# An antibody at the helix and strand surface of a monooxygenase

A protein surface that mixes greasy side chains with carboxylates sets a binder two tasks. Nonpolar groups are best covered, while charged groups and exposed backbone need polar partners to replace any water they lose. The target here, an antibiotic biosynthesis monooxygenase from Solirubrobacterales, presents such a surface, and the binder is an antibody Fv with a heavy chain (HC) and a light chain (LC).

Target sequence: MHELEIIALFTPAEHRAQDVEDVLKAAVTPSRAEPGNVAYAVRRLAGTPTRYAVLERWADDEAFAAHGQTPHIRRLLDRADELLTGPPELLHFAAGEVA

Starting Fv: VH: QVQLPESGPRLVKPSETLSLTCSVSGELLGVLIFLWTWIRQHPGKGLEWIGNIFASGGAYYSPSLKTRLTISIDTSKNQFYLRLNSATAADTAVYYCARSTVSPSLLLLGTFYMDVWGQGTTVTVSS VL: DIVMTQSPLSLPVTPGEPASISCRSSQSLRVIFNFNSLDWYLQKPGQSPQLLIYLASERASGVPDRFSGSGSGTYFTLKISRVEAEDVGVYYCMQSLELPYTFGQGTKVEIK

Folding the sequences together gives this model.
């Protein structure tokens, strides 16, 4: 099994950055408790406009897919139209390091 | 480019196990997030989703078949499998394997669509 | 389970004329923003199904632009602006919002 390493980028709608930060924070503890979570952290990108990255590592593809169906992620996505300018952008890395 | 030929016995006796193999060519099963999917079509009828499986082995089944159905995967052989126990005449159908995908940015949404299909194999359950 | 209902079930067409097929779901298929978990497949005679439209309105690779999808929530439409003889077959809508994934009954398009 290959671990999945993912960066999820969240771009707040105008004047909604604090609300986005709050909903992302609320998902941290429950996400870290999920079966197959290896790492889960929220970071703010430097610069303007404000953006957030969720840095994730999951044991396998099923664990990440199940994460998307959890109540804590569903609550976040239910507010996406209100809080974000578009769907979260996900960067999914190929196995192994290039260098 | 990607091909998904189905194989297995075309005739199955009632109460025996229906077993099919889908062989994947043109890509490795364990590299990207895809769902490997089984669909069937009864004679003269529409399409029925019966189950899917992740490369990691997590499988999901139609509730109507769940008690009899096993889907498994062998990424070293680029194959995934269908086993349907206790076959009856009602299981007579064309069986398709398919690849289900979603763009990476929509993966959290859990919405997959079947972008590549096998050619289908007819299985008859009869005495 | 989400029930998918297609109309019409049989659609005789004349080549060169437009065609329209509708699909209704028993609950909203809206996912996020304007994305809806509704796909369209075509099964030509003697062939396996092929993807035409995904996310209600996105054409799959290689699908001619005479095919278009629209709609949201519980009502969706597939349109063919000018039917060609190669467009005959059975068209299925499918929802992928929640398990089990479910198909409409199919719409048989045939030359009259």
């Amino acid at each position: 099994m290959h671990e999945l390493e993912i960066i999820a980028l969240f771009t707040p709608a105008e004047h909604r950055a604090q609300d986005v930060e709050d909903v992302l924070k609320a998902a941290v503890t429950p996400s870290r408790a999920e079966p197959g979570n290896v790492a889960y952290a929220v970071r703010r990108l430097a610069g303007t406009p404000t953006r957030y990255a969720v840095l994730e590592r999951w044991a396998d593809d099923e664990a990440f897919a199940a994460h998307g169906q959890t109540p804590h992620i569903r609550r976040l996505l239910d507010r996406a139209d209100e809080l974000l300018t578009g769907p979260p952008e996900l960067l999914h890395f190929a196995a192994g390091e290039v260098a | 480019q990607v091909q998904l030929p189905e194989s297995g016995p075309r005739l199955v006796k009632p109460s025996e196990t229906l077993s099919l193999t889908c062989s994947v060519s043109g890509e490795l099963l364990g590299v990207l997030i895809f769902l490997w999917t089984w669909i069937r079509q009864h004679p003269g009828k529409g399409l029925e989703w019966i189950g899917n499986i992740f490369a990691s082995g997590g499988a999901y089944y139609s509730p109507s078949l769940k008690t009899r159905l096993t889907i498994s995967i062998d990424t070293s052989k680029n194959q995934f499998y269908l086993r349907l126990n206790s076959a009856t005449a009602a299981d007579t159908a064309v069986y398709y394997c398919a690849r289900s995908t979603v763009s990476p940015s929509l993966l959290l949404l859990g919405t997959f669509y079947m972008d590549v299909w096998g050619q289908g194999t007819t299985v008859t359950v009869s005495s | 389970d989400i029930v998918m209902t297609q109309s019409p079930l049989s659609l005789p067409v004349t080549p060169g004329e437009p065609a329209s097929i509708s699909c209704r779901s028993s609950q909203s298929l809206r996912v996020i923003f304007n994305f809806n978990s509704l796909d369209w497949y075509l099964q030509k005679p003697g062939q396996s199904p092929q993807l035409l439209i995904y996310l209600a309105s996105e054409r799959a690779s290689g699908v001619p632009d005479r095919f278009s999808g629209s709609g949201s929530g519980t009502y969706f439409t597939l349109k063919i602006s000018r039917v060609e003889a190669e467009d005959v077959g059975v068209y299925y809508c499918m929802q992928s919002l929640e398990l089990p994934y479910t198909f409409g009954q199919g719409t048989k398009v045939e030359i009259k």

Nothing here is measured, and every structure and outcome comes from computational prediction. Numbering runs sequentially along each chain and follows no antibody scheme. Antibody residues carry HC or LC, and unprefixed residues belong to the target.

At the outset, CDR-H2 meets the acidic run of Asp60, Asp61 and Glu62, while CDR-H1 rests on the strand residues Leu4 and His92. CDR-H3 covers Phe64 and Leu77 on the helices, and CDR-L1 lies along the stretch from Ala80 to Pro87. Each step is compared with the parent sequence, meaning the best design up to that point.

## CDR-H3 and CDR-H1 across the helices and strands

Step 1 combines HC Ser100Ala with HC Leu109Ala. The serine has no steady contact with the target, and the leucine packs against Leu77. The pair brings a predicted gain and becomes the parent sequence. HC Ala100 stays clear of the target, HC Ala109 forms a hydrogen bond from its backbone to Gln69, and LC Ile32 takes up contact with Leu77. A smaller side chain may let the loop settle against the helix, although neither swap can be credited alone.

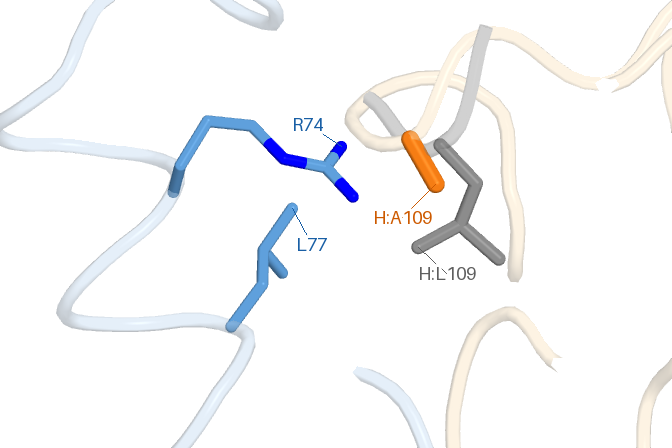
HC Leu109Ala beside Arg74 and Leu77, with the old side chain gray, the new one orange and target residues blue. Only one of the repeated predictions is pictured each time, with dashes for its possible hydrogen bonds; the text goes by what most predictions agree on, which may be fewer bonds.

Step 2 makes HC Ile33Leu and HC Pro104Thr. The isoleucine lies against Leu4, Asp61 and His92, whereas the proline only grazes Leu90. The predicted effect is strongly negative, and both swaps are dropped. HC Leu33 retains only His92, leaving Leu4 to HC Leu32, and HC Thr104 merely brushes Leu90 and His92. The backbone of HC Ser56 also loses its hydrogen bond to Asp61. Moving the branch point of the side chain at HC 33 may spoil a close fit, but the threonine could share the blame.

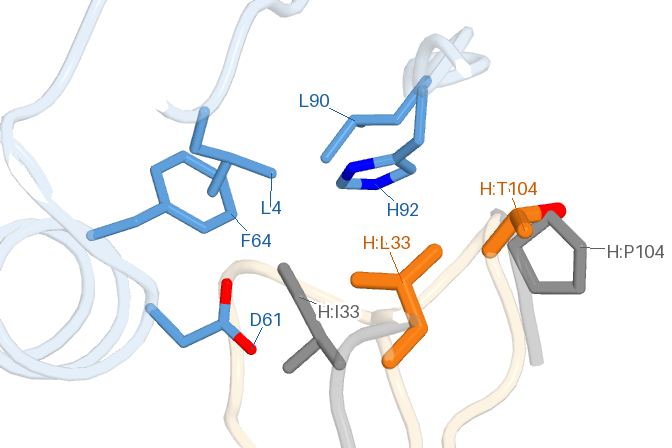
HC Ile33Leu and HC Pro104Thr with Leu4, Asp61, Phe64, Leu90 and His92.

In step 3, HC Ser105Gly removes a small side chain that rests on Pro87. The design scores about level with the parent sequence, which is kept. Glycine makes only glancing contact with Pro87 and Pro88, so the serine's packing seems to count for little in this version of the loop.

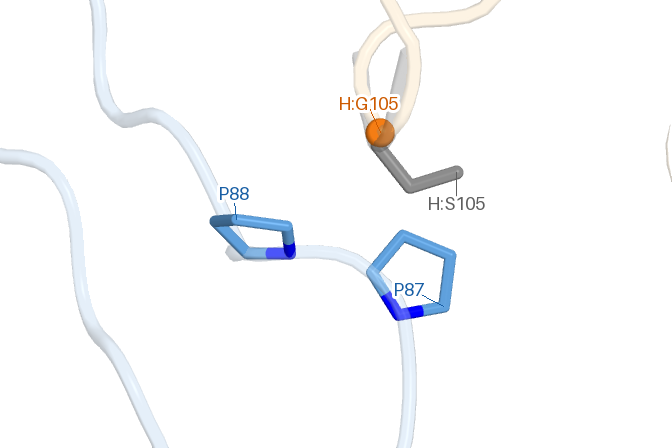
HC Ser105Gly near Pro87 and Pro88.

Step 4, HC Leu108Glu, replaces a leucine seated among Phe64, Ile73 and Leu90. This swap is predicted to weaken binding severely and is rejected. The glutamate leaves Phe64 and Leu90 and only skims Gly68, Gln69, Ile73 and Leu77. A carboxylate is costly to strip of water, and these nonpolar neighbors offer no compensation, which probably explains the lost packing.

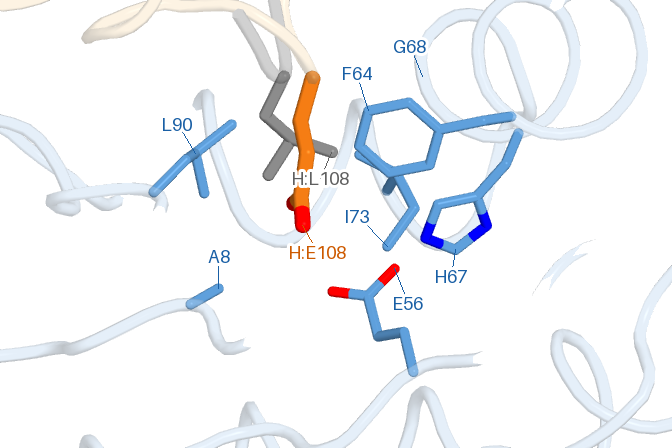
HC Leu108Glu among target residues including Phe64, His67, Gly68, Ile73 and Leu90.

Step 5 is HC Ala109Ser, at the residue whose backbone bonds to Gln69. No appreciable change is predicted, and alanine stays. Serine keeps the same bond and finds no new partner for its hydroxyl. Because the interaction uses the main chain, either small residue can apparently supply it.

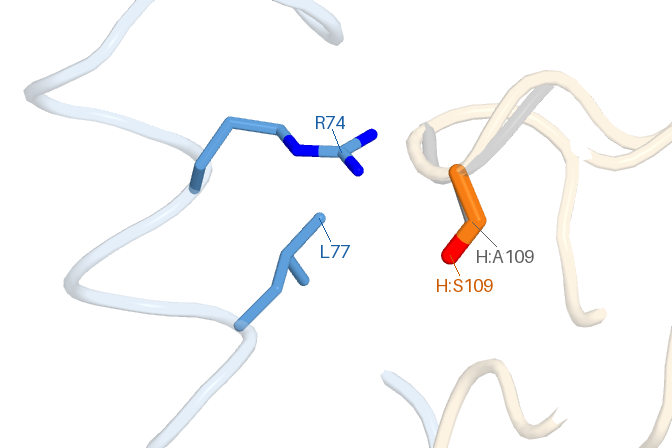
HC Ala109Ser beside Arg74 and Leu77.

In step 6, HC Pro104Asn replaces the proline at the fringe of Leu90. The result scores above the parent sequence and takes its place. HC Asn104 forms a hydrogen bond to the backbone of Leu90. A strand can leave peptide groups exposed, and asparagine, with both a donor and an acceptor, is well equipped to pair with them. That bond is the likely source of the gain, since proline offers no donor.

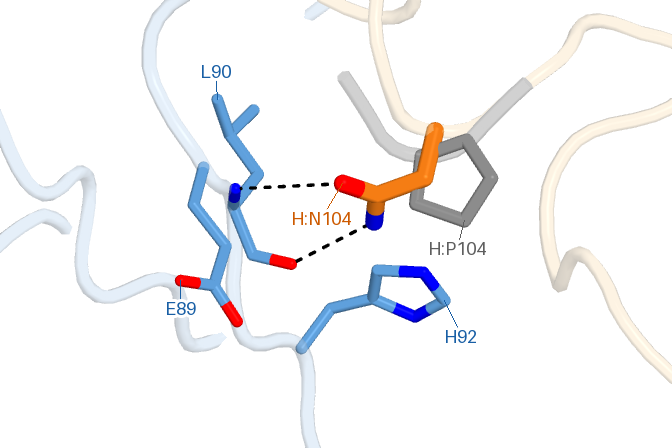
HC Pro104Asn alongside Glu89, Leu90 and His92.

## The Glu62 helix and the Pro87 loop

Step 7, HC Phe54Tyr, adds a hydroxyl to a ring that lies over Asp61, Glu62 and Ala65. The swap is expected to hurt, so phenylalanine is retained. Tyrosine covers the same residues without gaining a hydrogen bond. The contacts do not explain the loss, though the hydroxyl may be partly shielded from water with no partner in reach.

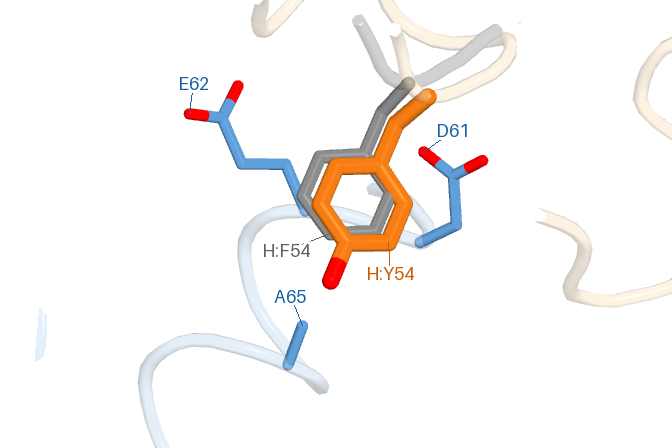
HC Phe54Tyr over Asp61, Glu62 and Ala65.

Step 8 applies HC Ser105Gly to the sequence that now carries HC Asn104, with the serine still resting on Pro87. This time there is a predicted loss, and the swap is discarded. As before, glycine only brushes Pro87 and Pro88, so the contacts do not distinguish the two cases. Its flexibility may cost more once the neighboring proline no longer stiffens the loop.

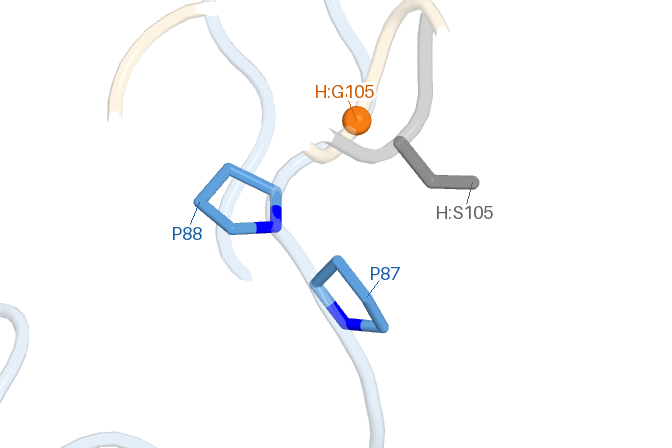
HC Ser105Gly next to Pro87 and Pro88.

Step 9 introduces HC Gly110Asp where the glycine lightly touches Gln69. It scores far below the parent sequence and goes no further. Aspartate gains no firmer hold on Gln69, and although HC Leu107 picks up Leu77, other contacts disappear. HC Asn104 loses its bond to Leu90, HC Ser105 leaves Pro87, and HC Tyr60 loses a hydrogen bond to Glu62. Such scattered changes suggest a shifted loop, perhaps because it needs a backbone conformation that favors glycine, or because the added charge suits this acidic face poorly.

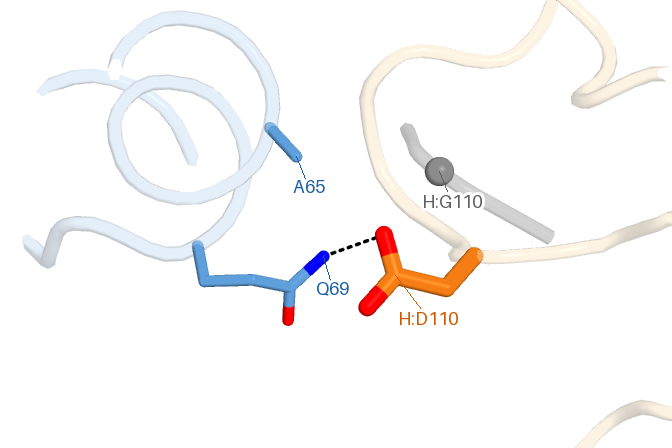
HC Gly110Asp near Ala65 and Gln69.

## Loop positions around the rim

Step 10 pairs HC Leu32Tyr with HC Phe34Pro. The leucine grazes His92, and the phenylalanine has no lasting target contact. The predicted effect is neutral, and neither swap is kept. Tyrosine likewise only grazes His92, proline stays out of contact, and HC Ile33 slips off Asp61. These flanking positions seem to contribute little directly, although opposing effects could cancel.

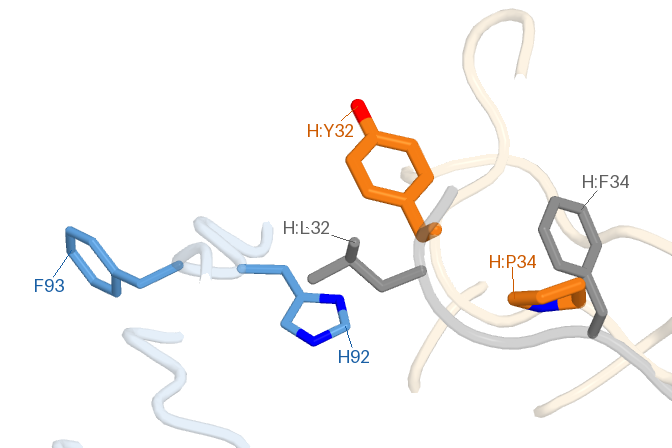
HC Leu32Tyr and HC Phe34Pro near His92 and Phe93.

In step 11, LC Arg30Lys alters the residue that forms a salt bridge with Asp81. Binding is predicted to stay much the same, and arginine remains. Lysine makes the same bridge, as might be expected of another long, positively charged side chain.

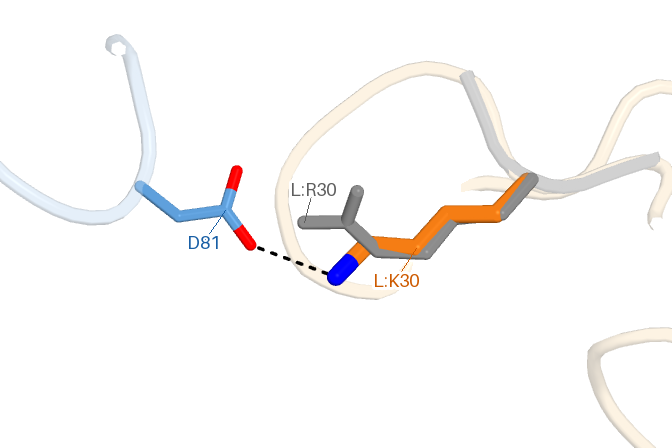
LC Arg30Lys opposite Asp81.

Step 12, HC Thr111Ile, changes a CDR-H3 residue with no steady target contact. The swap is expected to help and is carried into the parent sequence. Isoleucine also stays off the target, but HC Asn104 now packs against Leu90 in addition to bonding with its backbone. The benefit is probably indirect: isoleucine keeps the branched shape of threonine while adding nonpolar bulk, which may brace the loop.

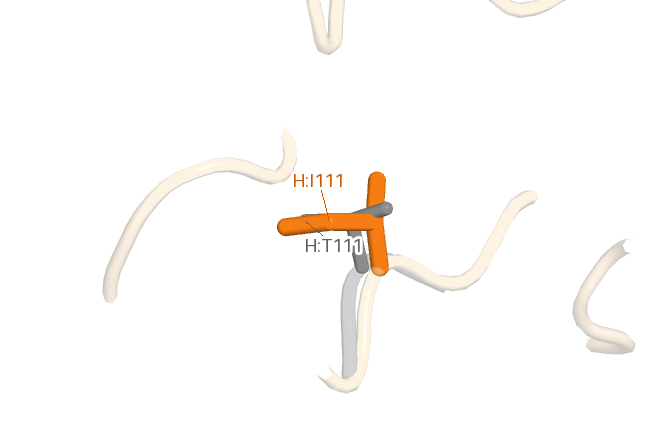
HC Thr111Ile, with no target residue close enough to be drawn.

Step 13 returns to LC Arg30Lys in the new parent sequence, where the arginine no longer holds a steady contact. The two designs score alike, so arginine is again kept. Lysine makes no steady contact either, suggesting that the bridge to Asp81 is a loose, peripheral interaction.

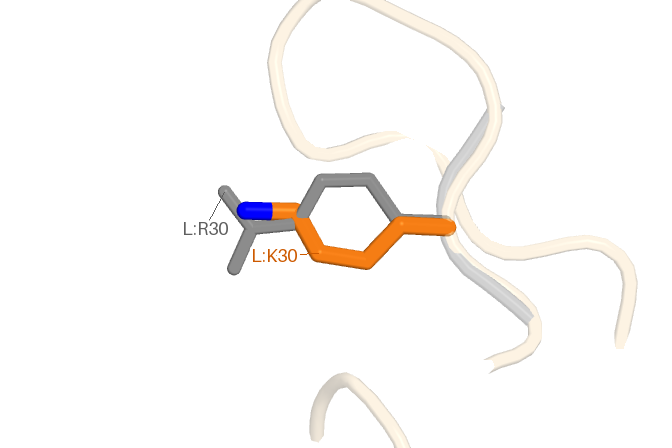
LC Arg30Lys, shown without target residues because none lies near enough.

## The acidic patch and the Phe64 surface

Step 14 is HC Ser56Phe. The serine sits against Met1 and Asp60 and hydrogen bonds to Asp61 through both its side chain and its backbone. A large predicted loss rules the swap out. Phenylalanine gives up all these contacts and rests on His2 instead. HC Leu32 moves onto Leu4 and Asp61, while HC Ile33 loses Phe64 and LC Ile32 loses Ala80. The ring has no hydroxyl to offer the carboxylate, and its bulk probably displaces the antibody.

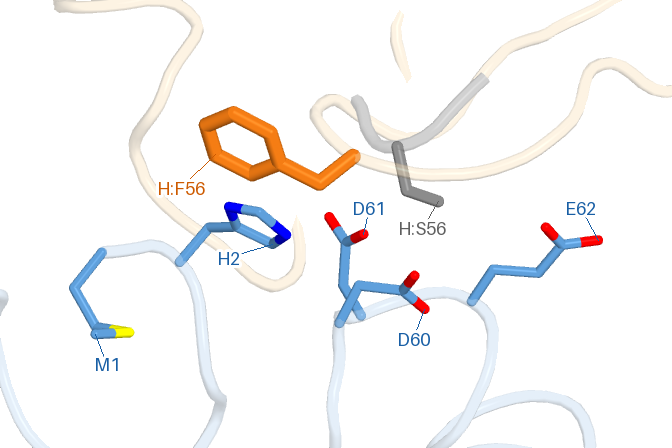
HC Ser56Phe with Met1, His2, Asp60, Asp61 and Glu62.

Step 15 combines HC Phe34Pro and LC Arg30Lys, neither of which replaces a residue in steady contact with the target. There is no clear predicted gain or loss, and the parent sequence stands. HC Pro34 remains out of contact, LC Lys30 bridges to Asp81, and the HC Leu32 backbone bonds to His92, while HC Ile33 loses Asp61. These exchanges may offset one another, or each may simply be minor.

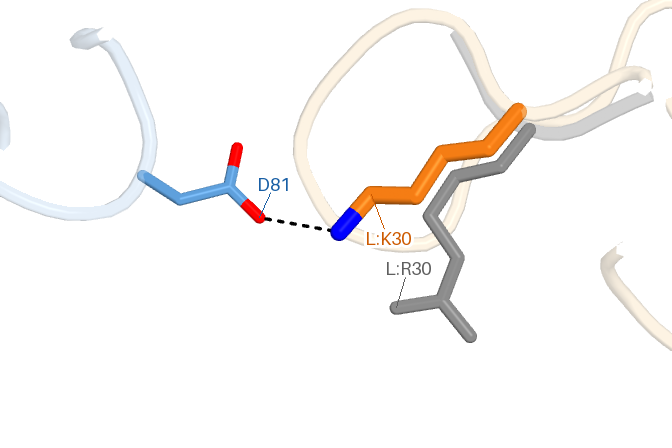
LC Arg30Lys facing Asp81.

In step 16, HC Gly58Phe places a ring where glycine just touches Glu62. The swap is expected to hurt badly and is not adopted. Phenylalanine does pack against Glu62, but LC Ile32 loses Ala80 across the site. The added contact may shield a carboxylate without satisfying it, and replacing glycine may strain the CDR-H2 turn.

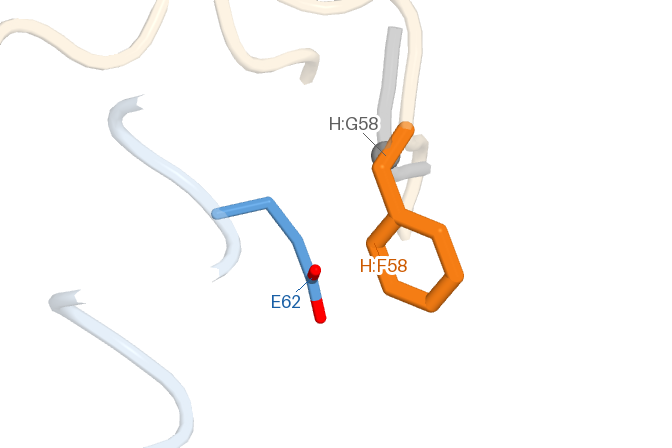
HC Gly58Phe against Glu62.

Step 17, HC Leu107Pro, replaces a leucine that spans Phe64 and Leu90. The predicted effect is sharply negative, and leucine is retained. Proline keeps Leu90 but loses Phe64. HC Asn104 also loses both its bond and its packing with Leu90, and HC Ser105 leaves Pro87. The shorter side chain and constrained backbone probably reshape this whole segment of CDR-H3.

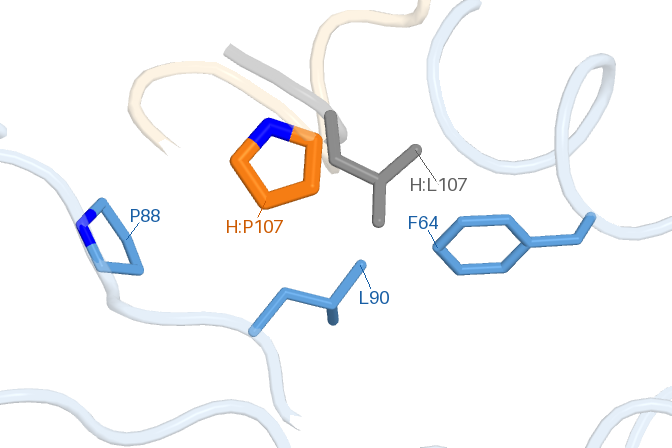
HC Leu107Pro with Phe64, Pro88 and Leu90.

## The assembled interface

The best design overall comes from step 12 and carries HC Ser100Ala, HC Pro104Asn, HC Leu109Ala and HC Thr111Ile. It scores far above the starting antibody, and its interface is predicted with confidence.

Final Fv: VH: QVQLPESGPRLVKPSETLSLTCSVSGELLGVLIFLWTWIRQHPGKGLEWIGNIFASGGAYYSPSLKTRLTISIDTSKNQFYLRLNSATAADTAVYYCARATVSNSLLLAGIFYMDVWGQGTTVTVSS VL: DIVMTQSPLSLPVTPGEPASISCRSSQSLRVIFNFNSLDWYLQKPGQSPQLLIYLASERASGVPDRFSGSGSGTYFTLKISRVEAEDVGVYYCMQSLELPYTFGQGTKVEIK

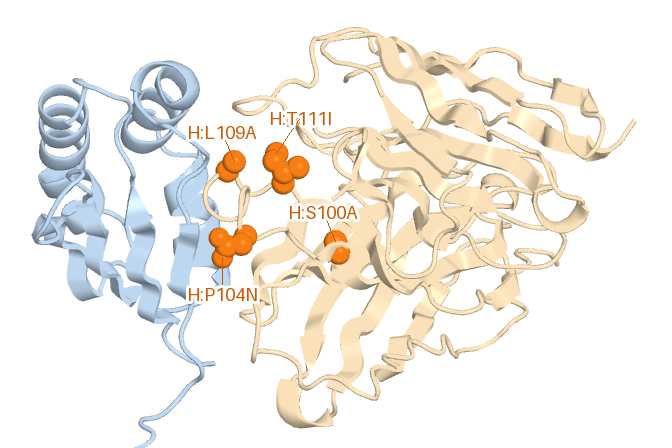
The final complex, with the target pale blue, the binder pale orange and side chains that differ from the start shown as orange spheres.

The predictions favor a nonpolar center, with HC Leu107 and HC Leu108 on Phe64 and Leu90 and HC Ile33 reaching Leu4 and Phe64, though the isoleucine is never varied alone. Around it they favor compact polar contacts: HC Ser56 with Asp61, HC Asn104 with the Leu90 backbone, and the backbone of a small residue at HC 109 with Gln69. Phenylalanine is preferred to tyrosine at HC 54, and isoleucine to threonine at HC 111. LC Ile32, LC Phe33 and LC Phe35 cover the surface from Leu77 to Pro87, but alternatives there are untested. Arginine and lysine serve equally at LC 30.

The modelled losses argue against a carboxylate at HC 108 or HC 110, bulky rings at HC 56 or HC 58, proline at HC 107, and glycine at HC 105 beside HC Asn104. The favored binder keeps its leucines on the greasy center, approaches the acidic patch with small residues at HC 56 and HC 58, and preserves the CDR-H3 shape that brings its hydrogen bonds into reach.